# Mutating a minibinder against a Desulfovibrionaceae protein

The target is a Desulfovibrionaceae protein, or possibly one domain of it, identified only as NA.

Target sequence: MGYRSDVGLALTQAAVQTLNEKMNALDKTSEAFAVITDFFAYADKHFEDTDSGSEVYLWEHLKWYEEFPDVGFIEHLLAELDWDDFLFIRIGEELEDIDTRGSFWDNPFDLGISRSIVISDPND

Starting binder: SMYVGYKIKPTPEGVRLTVEIEDPNGEVIVSFIADVSSEEELEAAEAELEELLERARAAGLISEKVEKAAEGAMAKLKAAFRRRN

Folding the sequences together gives this model.
């Protein structure tokens, strides 16, 4: 029922500050605010690197449609950020469906893309 | 550098809160999990985490900076719980 993606987002401390500012600017009585704040709070994984203040989020198996308030918020955030302050990776269900934006590849979480060739081992 | 991880997941009764501190090798130094269905249980969970962090701090396992980051993580989890309840 609908196309699913895995999404990772790594942010420098500066980008985290921008994220917090934009969330704080939202109308806190709106449904959009509730949807957006829950999206970040209910991420499947979320870590802060305490030395740098960088953060990473992982969302698994979700619909990534721009008309959704949380997705649209992220799309607008990424459009505003300096390219070296984030790394965004979305991997869809199809093999070639990979969307990467940003250049924060030296993030402390090793967020990235790994590719391998797999065979079934009949003895395992 | 140490990492502070946190998450909230829905449960049939309420939510499960997780706060976790890992060393640079990915080994878990502090692991805190609480099932919470009320404001009273939320405040009890926060108090338990504060006690755990205080002991970890006294044992030299985490720094003040890491302790504050974990306290900040709990504050975010409390806000998320309160938005739904």
């Amino acid at each position: 029922m609908g196309y699913r993606s895995d999404v990772g987002l790594a942010l420098t401390q500066a980008a985290v500050q921008t994220l917090n500012e934009k969330m704080n600017a939202l109308d806190k009585t709106s449904e959009a605010f509730a949807v957006i704040t829950d999206f970040f709070a209910y991420a499947d994984k979320h870590f802060e690197d305490t030395d740098s203040g960088s953060e990473v989020y992982l969302w698994e198996h979700l619909k990534w449609y721009e008309e959704f308030p949380d997705v649209g918020f992220i799309e607008h955030l990424l459009a505003e950020l300096d390219w070296d302050d984030f790394l965004f990776i979305r991997i869809g269900e199809e093999l070639e469906d990979i969307d990467t934006r940003g250049s924060f590849w030296d993030n402390p979480f090793d967020l990235g893309i790994s590719r391998s060739i797999v065979i079934s081992d009949p003895n395992d | 550098s140490m990492y502070v991880g946190y998450k909230i997941k829905p449960t049939p009764e309420g939510v499960r809160l997780t706060v976790e501190i890992e060393d640079p090798n990915g080994e878990v130094i502090v692991s805190f999990i609480a099932d919470v269905s009320s404001e009273e249980e939320l405040e009890a969970a926060e108090a338990e985490l504060e006690e755990l962090l205080e002991r970890a701090r006294a044992a030299g396992l985490i720094s003040e900076k890491v302790e504050k980051a974990a306290e900040g993580a709990m504050a975010k989890l409390k806000a998320a719980f309160r938005r739904r309840n």

All structures here are computed, as is every gain, loss or tie in binding; nothing is measured.

## Trial 1: Y3I/G5S

Both mutations fall in the binder's first strand. Tyr3 rests against the target's Asp49 and Phe109 and hydrogen-bonds to the backbone of its Pro108, while Gly5 only grazes target His46 and Phe47.

Predicted affinity is far lower, and the starting design stays. The variant cannot be placed reliably on the target. Losing the ring or crowding the strand could each be responsible.

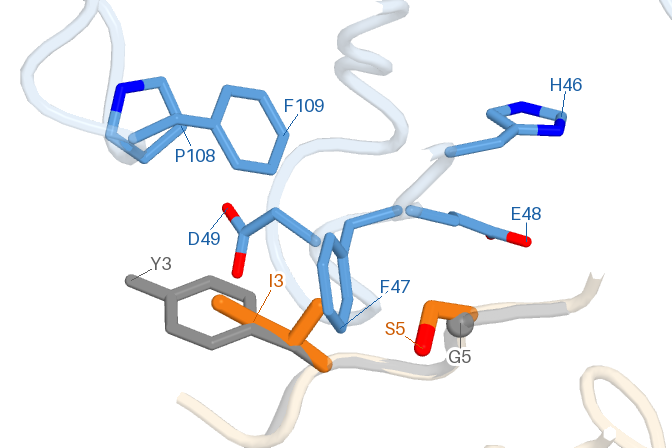
Y3I/G5S overlaid on the earlier pose near target Phe47, Asp49 and Phe109, with old side chains gray, new ones orange and target residues blue. The close-ups each come from a single predicted structure, whose polar contacts are dashed; only those that persist from model to model count as bonds in the text.

## Trial 2: K7Q

Lys7, further along that strand, makes only glancing contact with the target's Ala43 and Asp44.

The variant comes out ahead in the prediction and becomes the best design so far. Gln7 hydrogen-bonds to the backbone of target Asp44, suggesting that a neutral amide is more useful here than a loosely placed charge.

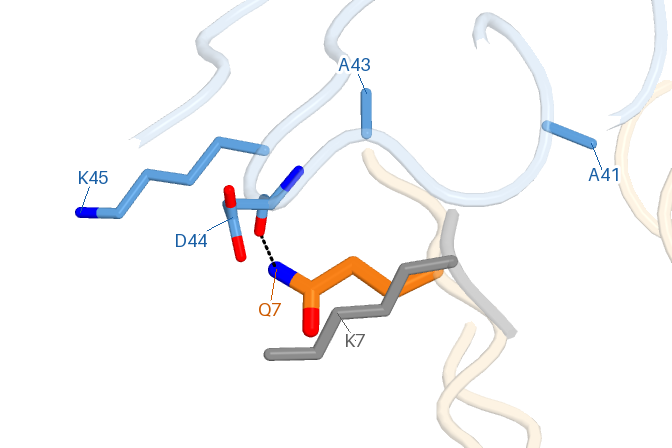
K7Q beside target Ala43, Asp44 and Lys45.

## Trial 3: Y3F/R83F

Binder Tyr3 touches target Asp49 and bonds to the Pro108 backbone. Arg83, in the binder's second helix, hydrogen-bonds to target Thr37 and forms a salt bridge with Asp38.

Predicted affinity rises, and both mutations are carried forward. Phe3 lies against the target's Asp49, Pro108 and Phe109, while Phe83 covers its helical residues Phe33, Ala34, Thr37 and Asp38. Nonpolar contact appears to outweigh the lost polar bonds, although this trial cannot divide the credit.

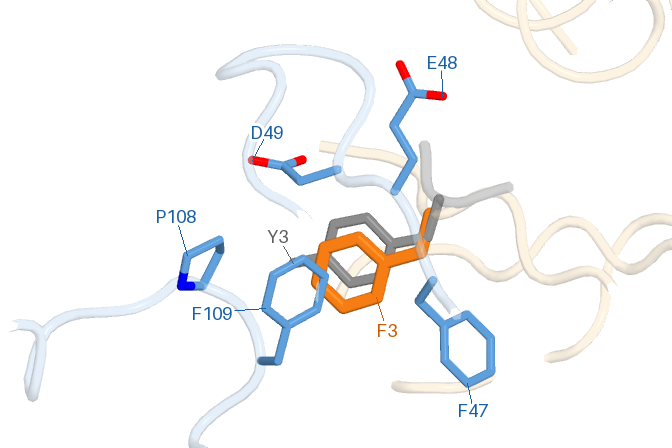
Y3F with target Asp49, Pro108 and Phe109.

## Trial 4: Q7N/K65R

Binder Gln7 bonds to the backbone of target Asp44, and Lys65, in the second helix, to that of target Thr50.

The pair falls behind in the prediction and is dropped. The shorter Asn7 loses its bond, while Arg65 trades its own for a salt bridge with target Asp51. Binder Glu20 also meets target Phe47. These gains apparently fail to repay the backbone bonds.

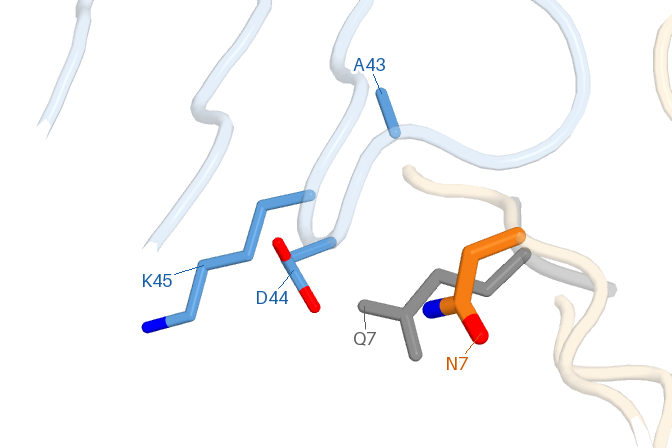
Q7N beside target Ala43, Asp44 and Lys45.

## Trial 5: G5A

This mutation adds a methyl group to binder Gly5, which lies just within reach of target His46 and Phe47.

Predicted affinity is essentially unchanged, so glycine stays. Ala5 and binder Phe3 now touch target Phe47, but binder Glu22 no longer does. Contact seems to be redistributed with little net gain.

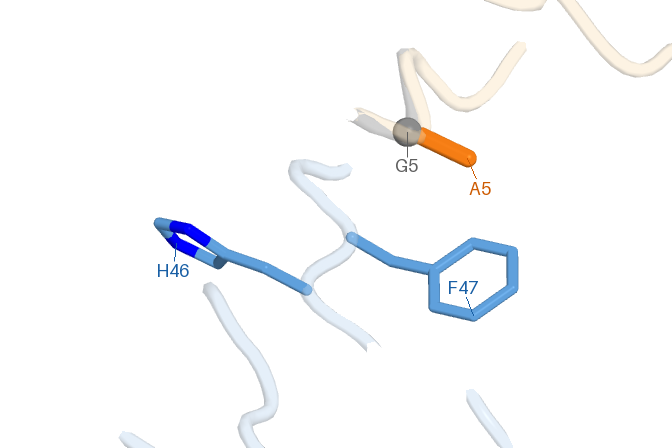
G5A next to target His46 and Phe47.

## Trial 6: Q7H/F83V

The binder's Gln7 holds the backbone of target Asp44, and its Phe83 spans the target helix from Phe33 to Asp38.

Predicted affinity is lower, and neither mutation is kept. His7 makes no hydrogen bond, and Val83 scarcely reaches target Asp38. Either loss might explain the result, which comes despite new contacts from binder Ile8 and Glu20 to target Ala41 and Phe47, respectively.

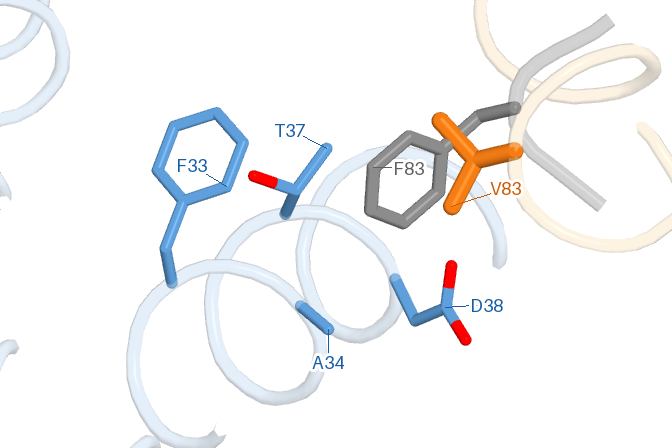
F83V facing target Phe33, Ala34, Thr37 and Asp38.

## Trial 7: F83V

Here valine alone replaces binder Phe83, the ring lying over target Phe33, Ala34, Thr37 and Asp38.

The prediction is roughly a tie, and Phe83 is retained. Val83 again gives up most of that contact, while binder Ile8 gains target Ala41. The ring therefore seems dispensable, which points to Q7H as the likelier liability in trial 6.

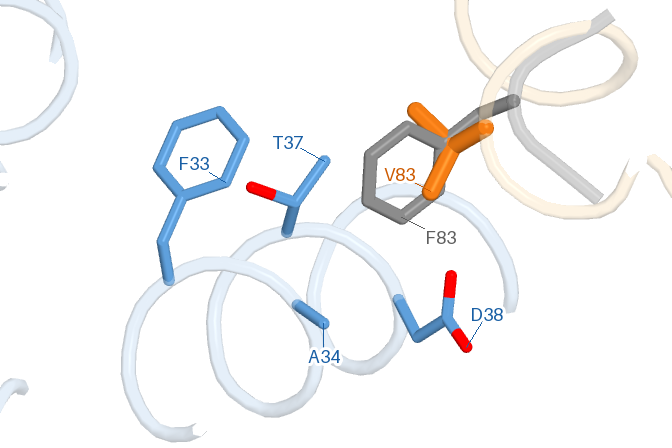
The single mutation F83V near target Phe33, Ala34, Thr37 and Asp38.

## Trial 8: K65Y

Binder Lys65 hydrogen-bonds to the backbone of Thr50, in a target loop.

Tyrosine comes out behind in the prediction and is set aside. It keeps that bond and adds contact with Thr50, although binder Arg84 loses a hydrogen bond to target Tyr42. The local contacts do not explain the decline; removing a positive charge near target Asp51 may contribute.

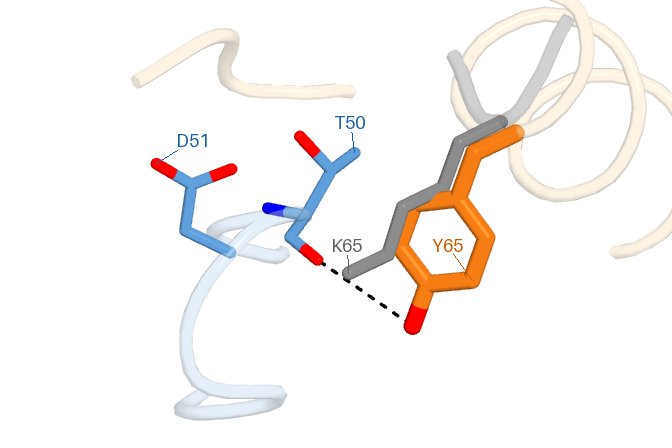
K65Y beside target Thr50 and Asp51.

## Trial 9: E22M/A80R

Glu22, in the binder's second strand, leans on target Phe47. Ala80, in its second helix, sits lightly against target Ala41 and Tyr42.

Predicted affinity drops, and the pair is discarded. Met22 still touches Phe47, while Arg80 reaches target Met23 and hydrogen-bonds to Asn20 and Tyr57. Other contacts appear, including a salt bridge from binder Lys76 to target Glu55, but binder Phe83 leaves target Phe33, Ala34 and Thr37. The long arginine may force this rearrangement, though its effect is not isolated.

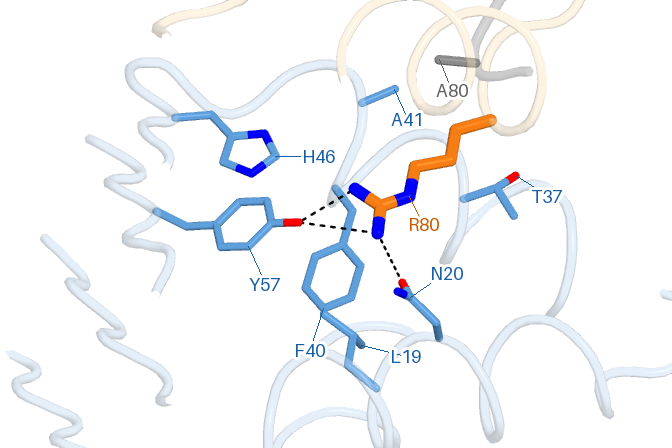
A80R with target Asn20, Ala41 and Tyr57, the old binder overlaid on the new pose.

## Trial 10: V66S

Val66, in the binder's second helix, sits against target Thr50.

Serine finishes far behind in the prediction, so valine remains. Ser66 hardly meets Thr50, and neighboring Lys65 swaps its Thr50 backbone bond for a salt bridge with target Asp51. Valine's nonpolar bulk probably seats the helix against this loop.

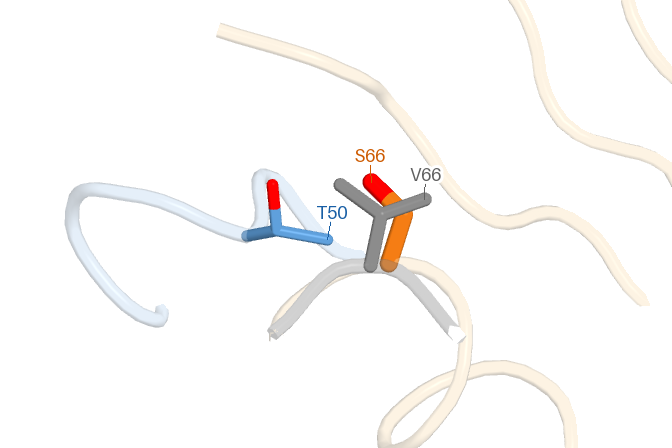
V66S opposite target Thr50.

## Trial 11: S1G

The binder's N-terminal Ser1 hydrogen-bonds to target Asp49 and to both the side chain and backbone of Asp51.

Predicted affinity holds about level, and serine stays. Gly1 bonds to Asp51 through its own backbone, and binder Arg84 loses a hydrogen bond to target Tyr42. Serine's extra bonds may be worth little at a chain end, where water competes readily.

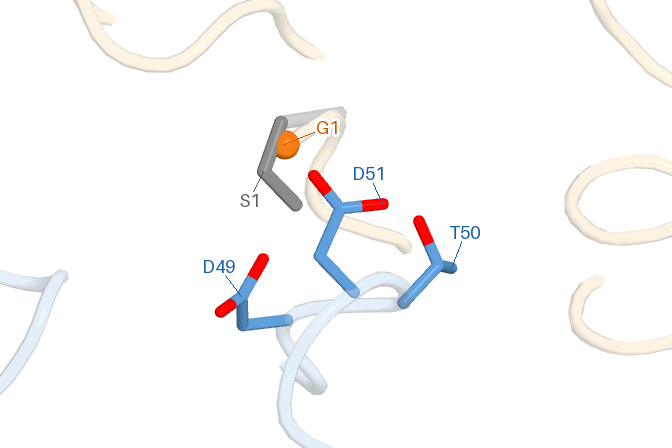
S1G near target Asp49, Thr50 and Asp51.

## Trial 12: I8V

Ile8, in the binder's first strand, rests on target Tyr42. Valine is one carbon smaller.

Predicted affinity falls sharply, and isoleucine is retained. Val8 still touches Tyr42, and binder Lys76 gains a salt bridge with target Glu55. The contacts do not account for so large a loss, though a looser nonpolar fit is plausible.

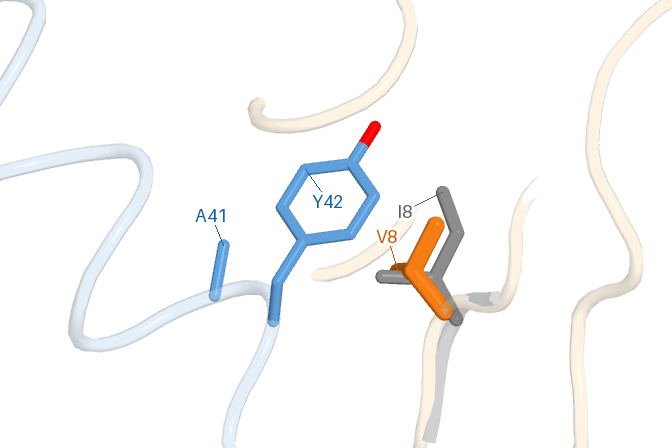
I8V against target Ala41 and Tyr42.

## Trial 13: M2P/F3E

Binder Met2 hydrogen-bonds to target Thr50 through its backbone, and Phe3 nestles among target Asp49, Pro108 and Phe109.

The prediction puts this variant far behind, and it is abandoned. No dependable bound arrangement emerges. Proline lacks a backbone NH to donate, and glutamate would bring negative charge beside Asp49 and a nonpolar patch; either could disrupt docking.

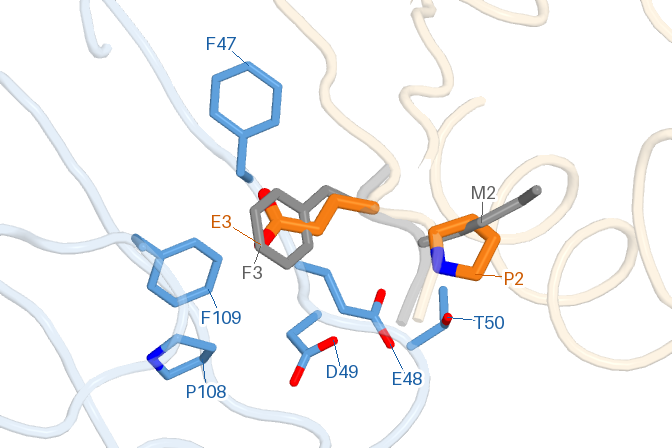
M2P/F3E overlaid on the earlier pose near target Asp49, Thr50, Pro108 and Phe109.

## Trial 14: E22I

Glu22 extends from the binder's second strand to the ring of target Phe47.

Predicted affinity is higher, making this the best design so far. Ile22 touches the same ring, but a hydrocarbon probably suits that surface better than a carboxylate, and branched side chains favor strands. Methionine's showing in trial 9 is no counterexample, since it came with A80R.

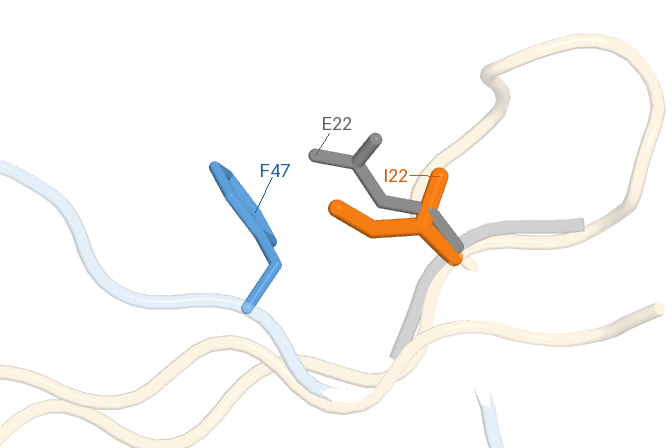
E22I beside target Phe47.

## Trial 15: Q7L/R84Y

In the current model, binder Gln7 only brushes target Asp44 and Lys45. Arg84, in the second helix, forms a salt bridge with target Asp38 and lies along Tyr42.

Predicted affinity is much lower, so both mutations are dropped. Leu7 contacts Asp44 and Lys45 more fully. Tyr84 touches Asp38 and Tyr42 and bonds to the Asp38 backbone, while binder Phe83 loses Asp38. The missing salt bridge is a likely cost, but leucine among charged residues may share the blame.

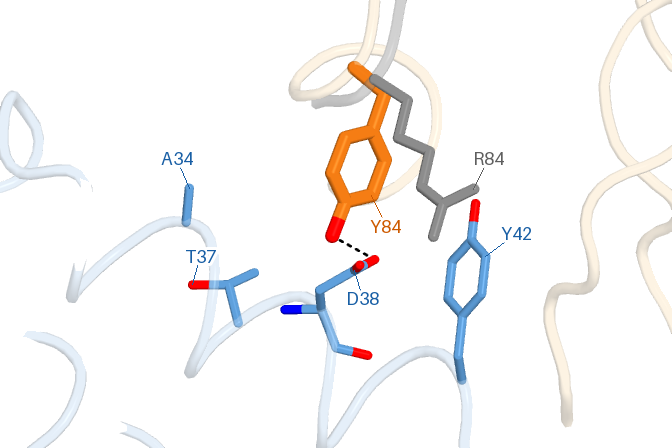
R84Y near target Asp38 and Tyr42.

## Trial 16: V4H/Y6I

Binder Val4 and Tyr6 pair backbone to backbone with target Glu48 and His46, respectively, joining the two strands. Tyr6 also rests against His46.

This variant trails by a wide margin in the prediction and is not kept. Its position on the target is uncertain. Both new residues could still make backbone bonds, so side-chain fit is the likelier problem.

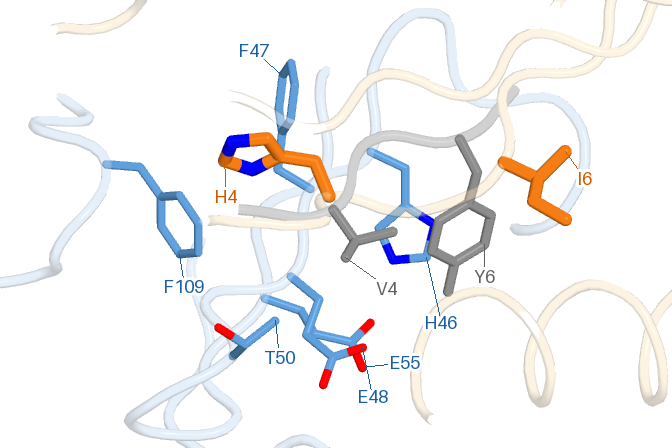
V4H/Y6I overlaid on the earlier pose near target His46, Phe47 and Glu48.

## Trial 17: F3Y/R84V

Binder Phe3 contacts target Asp49, Pro108 and Phe109, while Arg84 engages target Asp38 and Tyr42.

Predicted affinity declines steeply, and the pair is left behind. Tyr3 regains its bond to the Pro108 backbone but loses close contact with Pro108 and Phe109. Val84 has no charge for Asp38 and hardly reaches Tyr42, and binder Phe83 loses target Thr37. Both mutations may contribute.

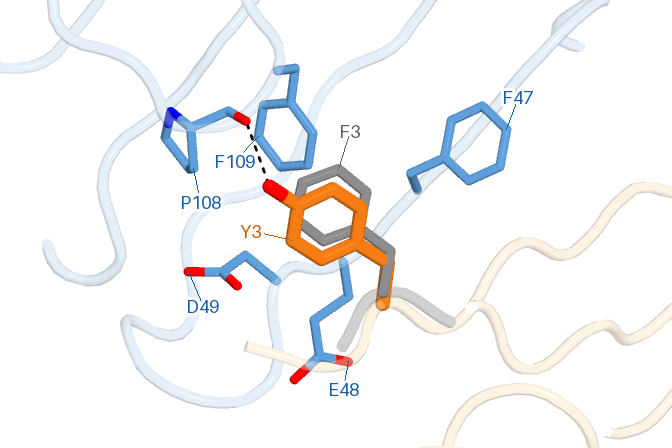
F3Y with target Asp49, Pro108 and Phe109.

## Trial 18: G5T

Binder Gly5, between the strand-pairing Val4 and Tyr6, only skims target His46 and Phe47.

Threonine comes out far behind in the prediction, and glycine stays. Thr5 touches Phe47 and bonds to the His46 backbone, but binder Tyr6 loses its backbone pairing with His46, and Phe83 loses target Thr37 and Asp38. Since alanine is tolerated, the larger, branched side chain probably wedges the strands apart.

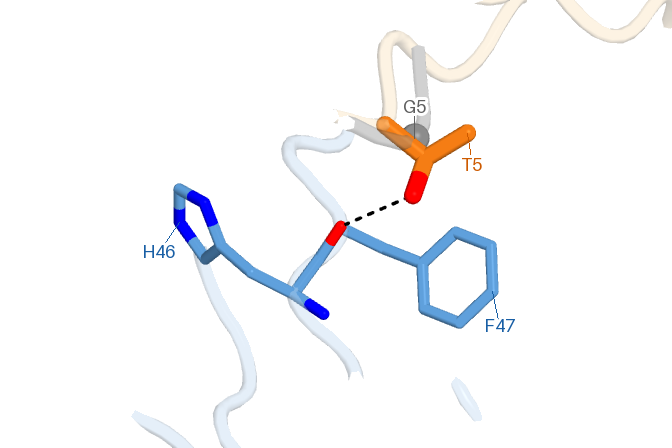
G5T next to target His46 and Phe47.

## What the target wants

The best design overall carries Y3F/K7Q/E22I/R83F. Its predicted affinity is far higher than that of the starting binder, and its interface is modelled with confidence.

Final binder: SMFVGYQIKPTPEGVRLTVEIIDPNGEVIVSFIADVSSEEELEAAEAELEELLERARAAGLISEKVEKAAEGAMAKLKAAFRFRN

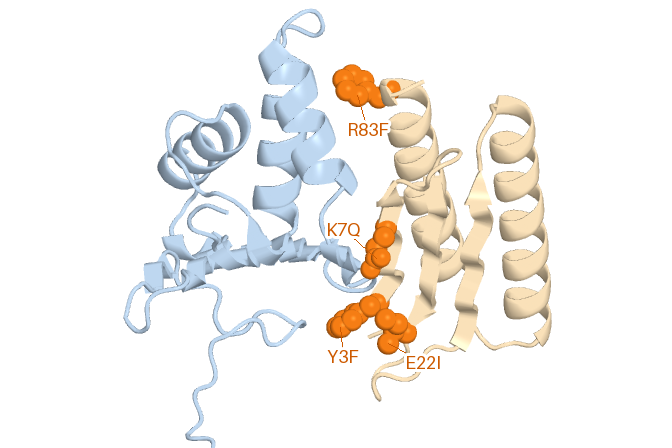
The final complex, with the target pale blue, the binder pale orange and the mutated side chains as orange spheres.

The predictions favor a binder that pairs with the target's strand, using the backbones of binder residues 2, 4 and 6 to meet target Thr50, Glu48 and His46. Between them, position 5 does best as glycine or alanine.

Nonpolar side chains flank this pairing: Phe3 by target Pro108 and Phe109, Ile8 and Pro10 on Tyr42, Ile22 on Phe47, and Val66 on Thr50. Among polar binder residues, the predictions favor Lys65 at the Thr50 backbone and Arg84 at Asp38, although Arg84 is replaced only in double mutants. Glutamine is preferred at position 7, even though its hydrogen bond is absent from the final model. Positions 1 and 83 appear more forgiving.

The changes to avoid, as predicted, are shrinking Ile8 or Val66, crowding position 5, and probably stripping the ring from position 3 or the charge from position 84. A new salt bridge or hydrogen bond offers little when it comes at the expense of strand pairing or close nonpolar fit.